Designing a nanobody against a MarR-family regulator

The target is a MarR-family DNA-binding transcriptional regulator: MGKEAGGRMGIVTALVRSSFLVNAVYTESGRTYGLTPQQGQLLCVLMPQPYGMGELGATLGLAKSSLTGLVDRTARRGLVRRRVDPVDRRVVRVELTERGAALAQRFHAETCRQLERLPEELAEPDRAALAVLLGRLVHANEVPDVFMEPGEFGELGEAGSVGDTNDGSPVPAAARAPRPPRLARTAPATRTSATGRRPTGGR

The starting binder is a nanobody: QLQLVESGGGLVQAGGSMRLSCAASGSVSNYLVGWHRQAPGKQRELVAAINFMGTKYDDSVKGRFTISRDNTKNTVYLQMNSLKVEDTAVYYCARLDRTLSGKTIYWGQGTQVTVSS

Structure prediction before any mutation:
Amino acid sequence: MGKEAGGRMGIVTALVRSSFLVNAVYTESGRTYGLTPQQGQLLCVLMPQPYGMGELGATLGLAKSSLTGLVDRTARRGLVRRRVDPVDRRVVRVELTERGAALAQRFHAETCRQLERLPEELAEPDRAALAVLLGRLVHANEVPDVFMEPGEFGELGEAGSVGDTNDGSPVPAAARAPRPPRLARTAPATRTSATGRRPTGGR
Amino acid sequence: QLQLVESGGGLVQAGGSMRLSCAASGSVSNYLVGWHRQAPGKQRELVAAINFMGTKYDDSVKGRFTISRDNTKNTVYLQMNSLKVEDTAVYYCARLDRTLSGKTIYWGQGTQVTVSS
Repeated sequence: MGKEAGGRMGIVTALVRSSFLVNAVYTESGRTYGLTPQQGQLLCVLMPQPYGMGELGATLGLAKSSLTGLVDRTARRGLVRRRVDPVDRRVVRVELTERGAALAQRFHAETCRQLERLPEELAEPDRAALAVLLGRLVHANEVPDVFMEPGEFGELGEAGSVGDTNDGSPVPAAARAPRPPRLARTAPATRTSATGRRPTGGR
Repeated sequence: QLQLVESGGGLVQAGGSMRLSCAASGSVSNYLVGWHRQAPGKQRELVAAINFMGTKYDDSVKGRFTISRDNTKNTVYLQMNSLKVEDTAVYYCARLDRTLSGKTIYWGQGTQVTVSS
């Protein structure tokens, strides 16, 4: 049913306005902890694991110089650090510090709390259906894991079958991580700095 | 290349306890890591997993098994208490790595746990 004032909203407008809605929550949650939107995004991307600079740039949609500045500023706050891989000293990864992980957890929890209130006017079946449809959308468009679901362990749980690689070989293409997200290329930019919000794949 | 080496398995009587260790040649502190097991004639199944947000356990081991890690030693542990014959399996350590080109699961070679009645 349409609203009395506006009529029925189409899917394109709904997606665009939803991105502004989610971004506003993310920005407000970041303010509580003194995080810029980009710092909040960096912390969330690093929550599941460390990444190399190339992969971070691709995921966050940032050129190398912009990413370097972001990482340096975040490191000066003691929230992230660069680590040379103890096995291959040519590989450098960015990881959360202990303090950064604690802050990321608080930021993530606050963001979840605020986001969960957004659909409160929807009946439970509609909330469930929305989550299913959005999940299918993000999966089909290969959005990277930029925000962890609380208690997310499903991918290890699925790894019990034959055919999984040992010693670091990539899994078959059907189970590969998605290609660089198209979200940044189609979403309106909400600028707070020189960084882009167009994450791309990087190696 | 990341290597995972399990140890601590062996023979134990039902009701007993055992601790498995998984030594990693790289970090475990900011990764999704866990333990799987494979009983004879069955598929490999998740037993326990840990990341920085928390832990997860299969219902069959909840309350009896505890996963933990020592980030300074790059080691993941599985404390197994109140062992049952049904816990007999090869236990594998795993770490999930994400890349833009795919997801890779690194497995150890496994350690046998045998629970006798």

The site combines a folded patch around target M47, Q49 and P50 with a long loop bearing acidic D145 and E155 and hydrophobic F153 and L156. All three of the nanobody's binding loops, CDR1 to CDR3, take part, along with some framework. Every structure and outcome here is a computer prediction, and none has been measured.

Residues are numbered sequentially along each chain. Each round edits the baseline, the best binder so far, and edits carry forward only where stated.

1. What does G102S+K103R do in CDR3? Predicted affinity is essentially unchanged, so the baseline stays. G102 only grazes target R176, and serine finds no lasting partner. Arginine at 103 keeps the lysine's salt bridge to target E155 but drops the one to D145, suggesting that either positive side chain can serve beside this acidic loop.

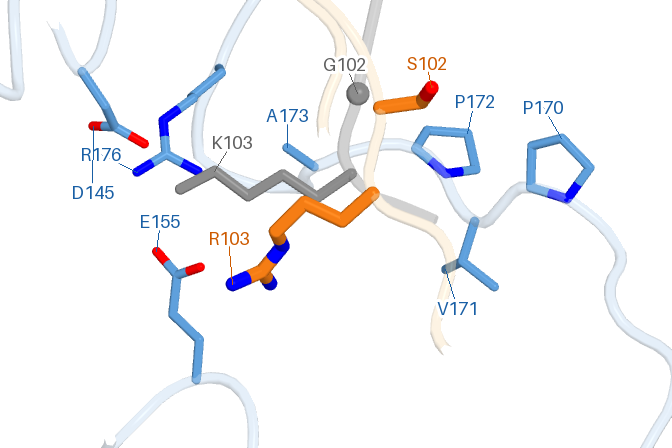
G102S+K103R is shown near target D145, E155 and R176, with old side chains gray, new ones orange and target residues blue. Each close-up shows one of several predicted models, with close polar atoms joined by dashes; only those that persist from model to model count as bonds in the text.

2. How does Y31L+L96R, in CDR1 and CDR3, fare? It is expected to reduce affinity sharply. Y31 rests against target Q49 and P50, while binder L96 lies at the edge of target Q49 and E155. The variant cannot be placed reliably, so a lost ring and a crowded new charge are only possible explanations.

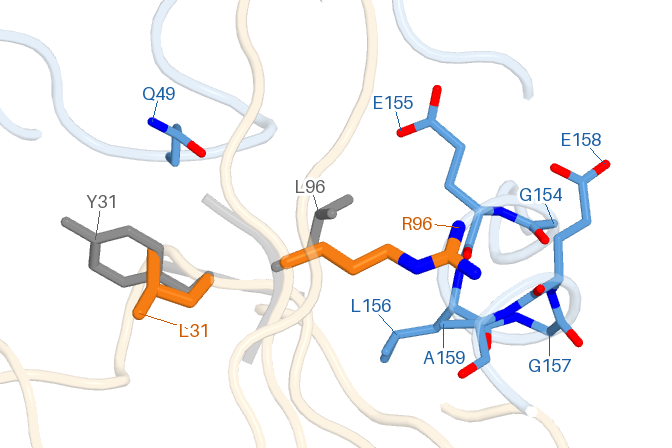
Y31L+L96R is laid onto the baseline pose near target Q49, E155 and L156.

3. What follows from N30V+R98K, in the same loops? A large reduction in affinity is expected. N30 hydrogen-bonds to the backbone of target Q49 and L96, and R98 forms salt bridges with target D145 and E155. No dependable pose emerges. Valine lacks asparagine's amide and lysine lacks arginine's broad charged tip, so either edit could be responsible.

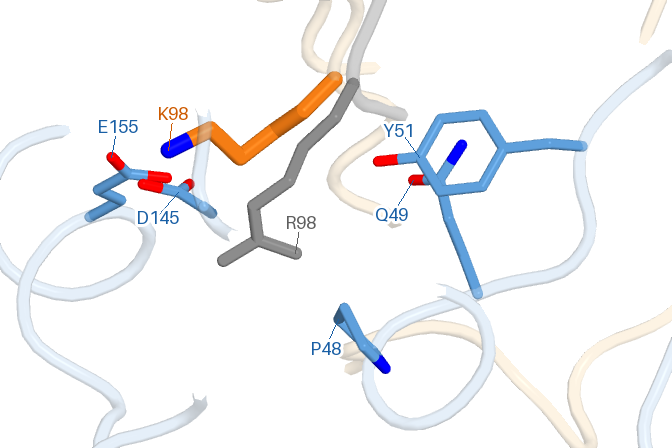
R98K is overlaid on the baseline pose beside target Q49, D145 and E155.

4. What about G26Y+M53F, in CDR1 and CDR2? The pair is expected to enhance affinity and becomes the baseline. Y26 lies against target P86 and V87, where glycine hardly reaches. F53 keeps methionine's contacts with target M47 and H108 and adds M148, E149 and P150. Both rings plausibly help by covering more surface, though their shares cannot be separated.

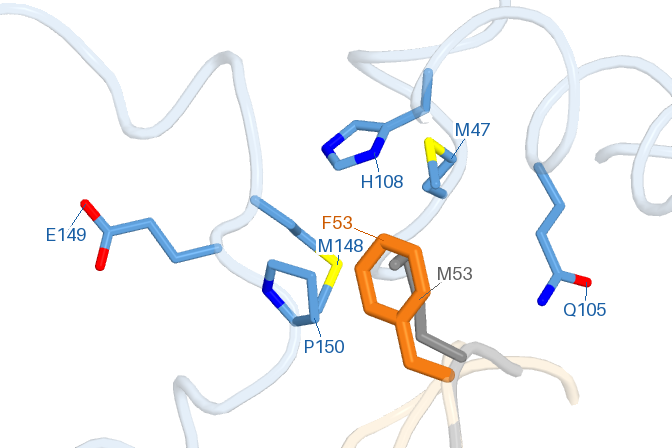
M53F is shown with target M47, H108, M148 and P150.

5. Does S29Y+R98F, in CDR1 and CDR3, help or hurt? It is expected to reduce affinity greatly. S29 skims target P50, whereas Y29 reaches target A101. F98 preserves the backbone hydrogen bond to target Q49 but cannot form arginine's salt bridge with D145. Setting an uncharged ring against that acid may be the main cost.

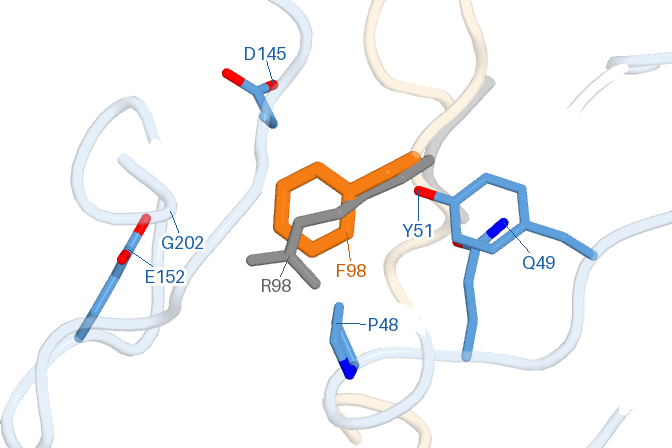
R98F appears beside target P48, Q49 and D145.

6. What happens with L32I+F52A, in CDR1 and CDR2? Reduced affinity is expected. I32 retains leucine's contacts with target F153 and L156 and adds M148. Alanine at 52 gives up the ring's packing against target M47, L96, A101, Q105 and M148, leaving a backbone hydrogen bond to Q105. Uncovering this largely nonpolar patch is the likelier cause.

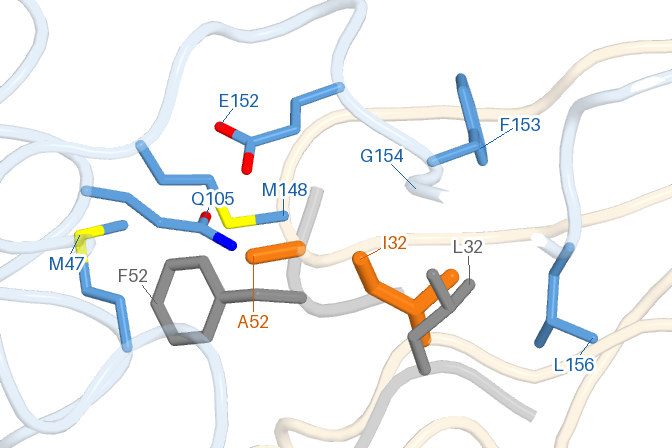
L32I+F52A is shown among target M47, Q105, M148, F153 and L156.

7. How does the binder respond to R98F+Y106E in CDR3? Predicted affinity falls steeply. The pose moves, F98 lacks the salt bridge to target D145, and position 106 leaves target G168, S169 and P170 for V87. Binder H36 also loses target L156. The resemblance to round 5 points toward R98F, although neither round tests it alone.

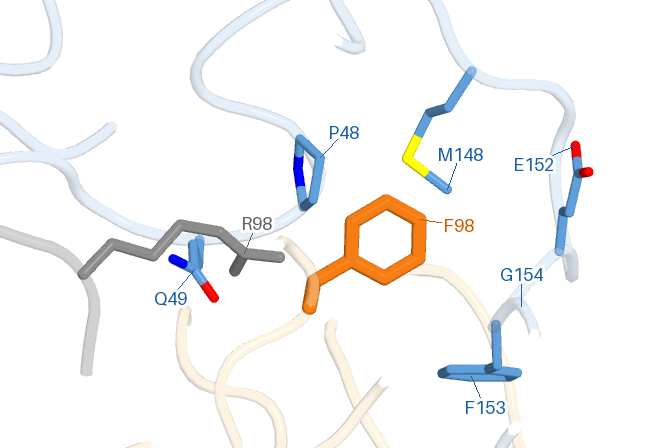
R98F is shown near target P48, Q49 and F153, with the old binder laid onto the new pose.

8. Where does V33T+F52A, in CDR1 and CDR2, lead? These edits are expected to reduce affinity. V33 only brushes target L156, and in the shifted pose neither T33 nor A52 holds a steady contact. As in round 6, the ring's packing around target M47 and A101 disappears, strengthening the inference that position 52 needs bulk.

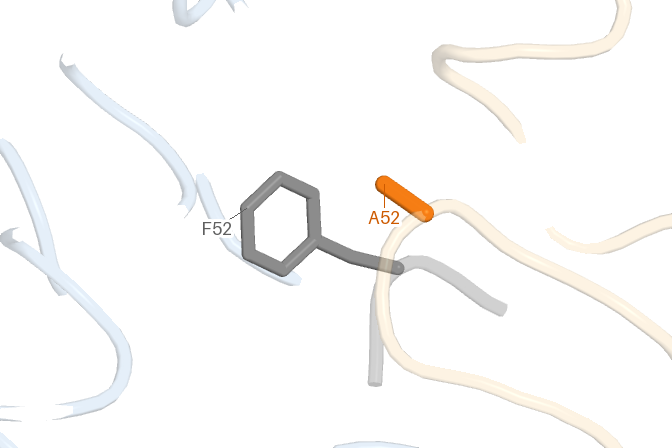
F52A is shown with the old binder laid onto the new pose and no target residue within drawing range.

9. What comes of K56F+Y106I, in CDR2 and CDR3? Affinity is expected to drop. As the binder shifts, position 56 trades target F153 for P150 and G151, and position 106 trades target G168, S169 and P170 for T165. Binder N51 also loses contacts. The new hydrophobic side chains find partners, but apparently less useful ones.

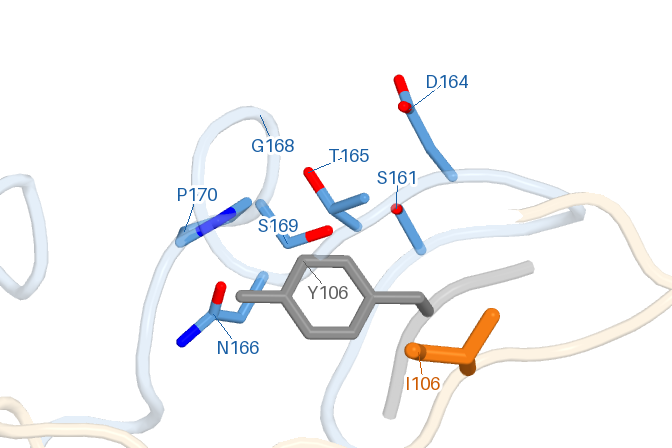
Y106I appears with target T165, G168, S169 and P170.

10. What is the effect of Y26G+F53Q, in CDR1 and CDR2? The combination is expected to reduce affinity. Glycine surrenders the packing against target P86 and V87. Polar Q53 merely skirts target H108, M148 and P150, which phenylalanine covers, and misses M47. Both rings from round 4 go together, so either loss could matter.

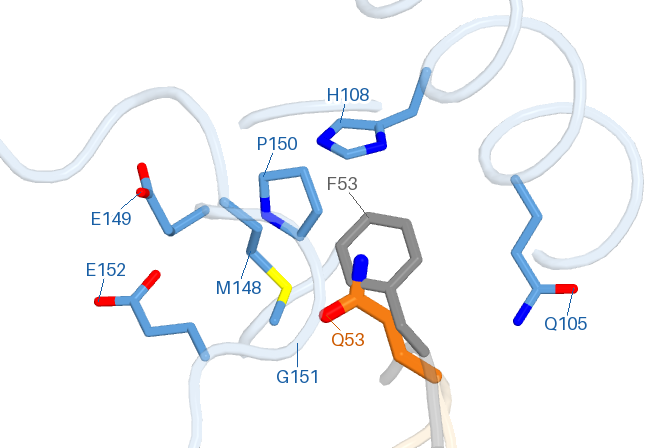
F53Q is shown near target H108, M148, E149 and P150.

11. How does G34M+K56T+I105E, one edit in each CDR, turn out? Much lower affinity is predicted. In the baseline, G34 sits close to target L156, K56 leans on target F153, and I105 meets target E155 and L156. The variant has no reliable placement. Glutamate seems ill suited to an acid and a leucine, but the other edits may also contribute.

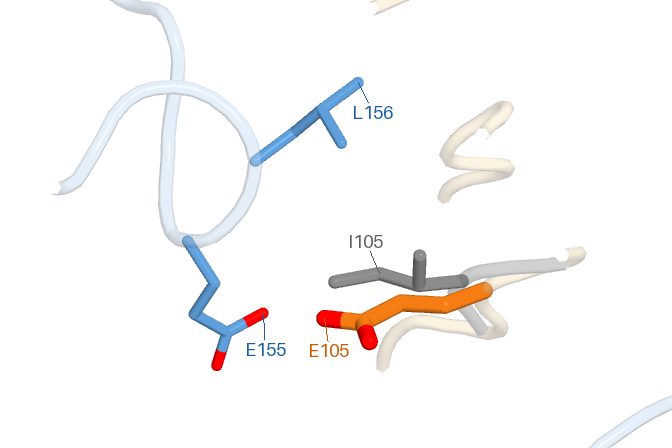
I105E is laid onto the baseline pose beside target E155 and L156.

12. What does Y26G+S29Y+K103R do across CDR1 and CDR3? It is expected to enhance affinity, and all three edits carry forward. Packing against target P86 and V87 fades, but in a shifted pose Y29 lies against target E95 and hydrogen-bonds to R81 and the L96 backbone. Position 103 switches its salt bridge from target D145 to E155. Tyrosine's longer reach is a plausible benefit, though it is not isolated.

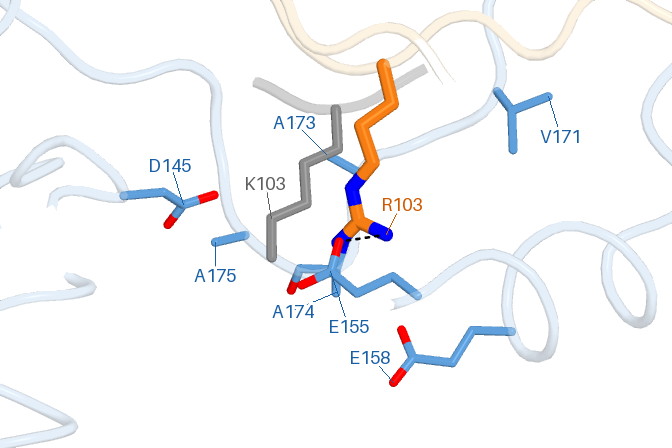
K103R is shown with target D145, E155 and A173.

13. And N30G+F52Y, in CDR1 and CDR2? Enhanced affinity is expected, making this the baseline. Glycine gives up N30's hydrogen bonds to the backbone of target L46 and L96. The pose adjusts, and Y52 keeps the ring's contacts with target L96 and A101, exchanges E98 for M47 and Q49, and hydrogen-bonds to the L96 backbone. Tyrosine may take over part of asparagine's job, with glycine making room.

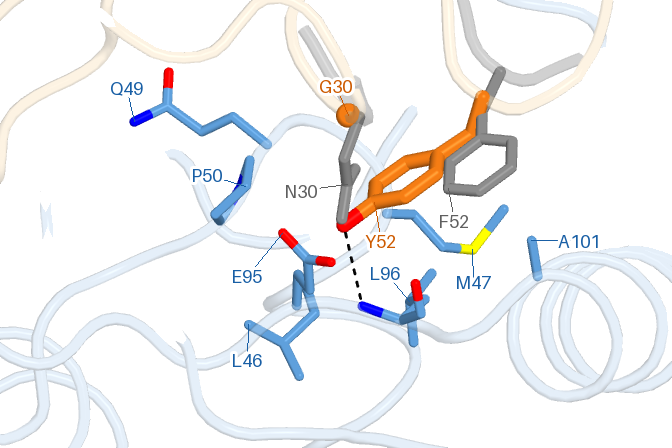
N30G+F52Y appears among target M47, Q49, L96 and A101.

14. What results from Y31H+L32H in CDR1? The two histidines are expected to reduce affinity. Position 31 keeps target P50 but loses Q49, while position 32 keeps target F153, G154 and E155 but loses L156. Histidine is probably too polar to replace leucine here, or too small to replace tyrosine, and new CDR3 contacts do not compensate.

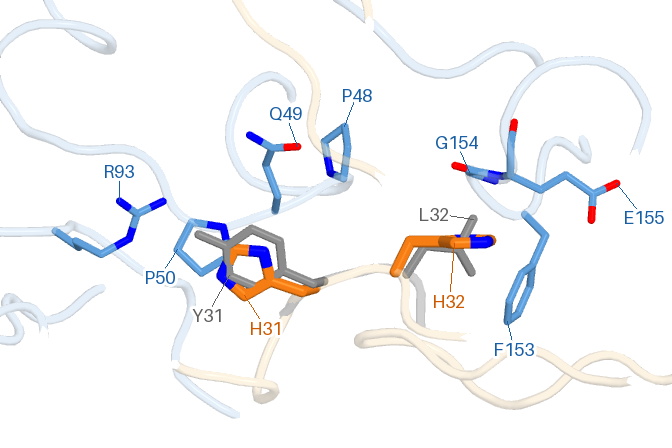
Y31H+L32H is shown near target Q49, P50, F153 and E155.

15. How does S27T+Y31F+R98L, in CDR1 and CDR3, compare with the baseline? Its predicted affinity is lower. Position 27 stays marginal beside target P86, and F31 retains target Q49 and P50 while adding R93. L98 preserves arginine's packing and backbone hydrogen bond but loses the salt bridges to target D145 and E152. That loss probably matters, as may repulsion between binder R95 and target R93, now close together.

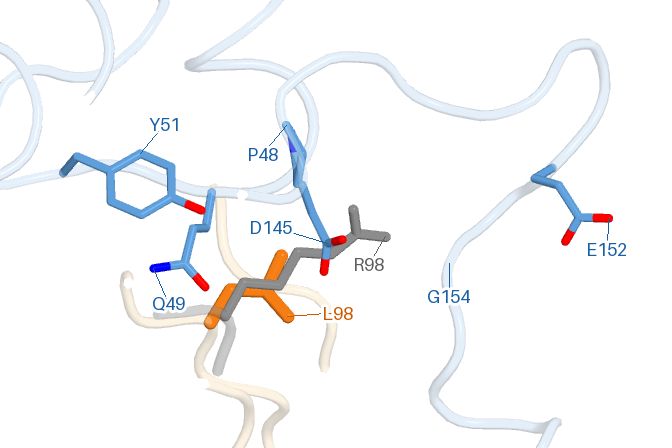
R98L appears beside target P48, Q49, D145 and E152.

16. What does N51R+F53R bring to CDR2? It is expected to reduce affinity substantially. The arginines form salt bridges with target E155 and E98, respectively, but the pose changes. N51's hydrogen bond to the target F153 backbone disappears, as does F53's packing against target M47, A101 and Q105. New charge pairs seem a poor exchange for that fit.

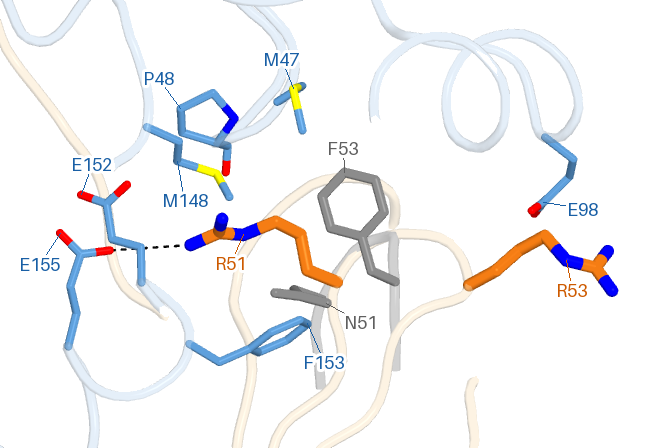
N51R+F53R is shown with target M47, E98, F153 and E155.

17. What happens when Y29S+R103K restores two starting residues? A large loss of affinity is expected. Serine scarcely reaches target E95 and lacks tyrosine's hydrogen bond to the target L96 backbone. In the shifted pose, K103 keeps the salt bridge to target D145 and adds one to E155. Together with round 1, this suggests that losing Y29 is the greater cost.

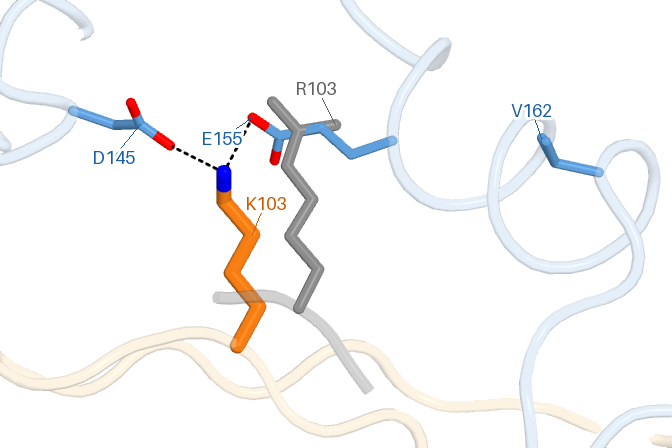
R103K appears near target D145, E155 and V162.

18. How does G30L+Y31V fare in CDR1? The pair is expected to reduce affinity severely. G30 lies just beside target P48, Q49 and P50, and Y31 rests on the latter two. Leucine might crowd this spot and valine might cover too little of it, but without a trustworthy pose the contacts cannot settle the cause.

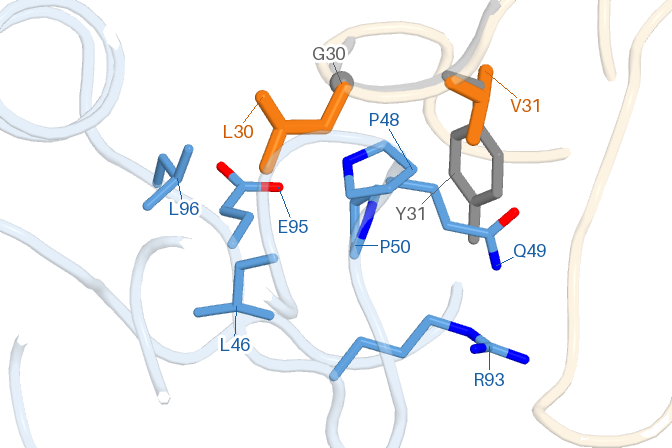
G30L+Y31V is laid onto the baseline pose near target P48, Q49 and P50.

The best design is the baseline from round 13, which carries S29Y+N30G+F52Y+M53F+K103R. Its modelled interface is confident, and its predicted affinity is far above that of the start. Its sequence is: QLQLVESGGGLVQAGGSMRLSCAASGSVYGYLVGWHRQAPGKQRELVAAINYFGTKYDDSVKGRFTISRDNTKNTVYLQMNSLKVEDTAVYYCARLDRTLSGRTIYWGQGTQVTVSS

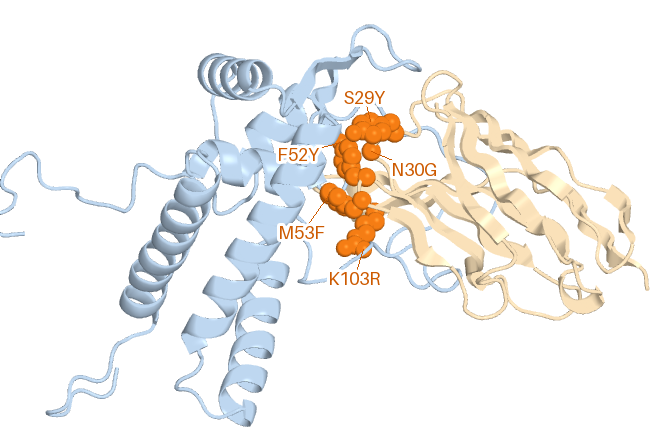
The whole final complex shows the target in pale blue, the binder in pale orange and the side chains that differ from the start as orange spheres.

Against this target's folded patch, the predictions favor aromatic side chains. Binder Y29 and Y52 combine packing with hydrogen bonds to the target L96 backbone, Y31 covers target Q49 and P50, and F53 covers target M47, A101 and Q105. Glycine suits binder position 30, at least alongside Y52.

Along the target's long loop, they favor positive charge beside the acids and nonpolar packing beside F153 and L156. Binder R98 pairs with target D145 and E152, supported by R103, where lysine may also serve. Binder L32, N51 and K56 meet target F153, binder L32, H36 and I105 meet target L156, and binder Y106 rests on target P170.

The predictions disfavor shrinking the rings at binder positions 29, 31, 52 and 53, replacing R98, placing polar side chains against target L156, and gaining salt bridges at the expense of CDR2's packing. Because every round combines edits, each preference for a single position remains an inference.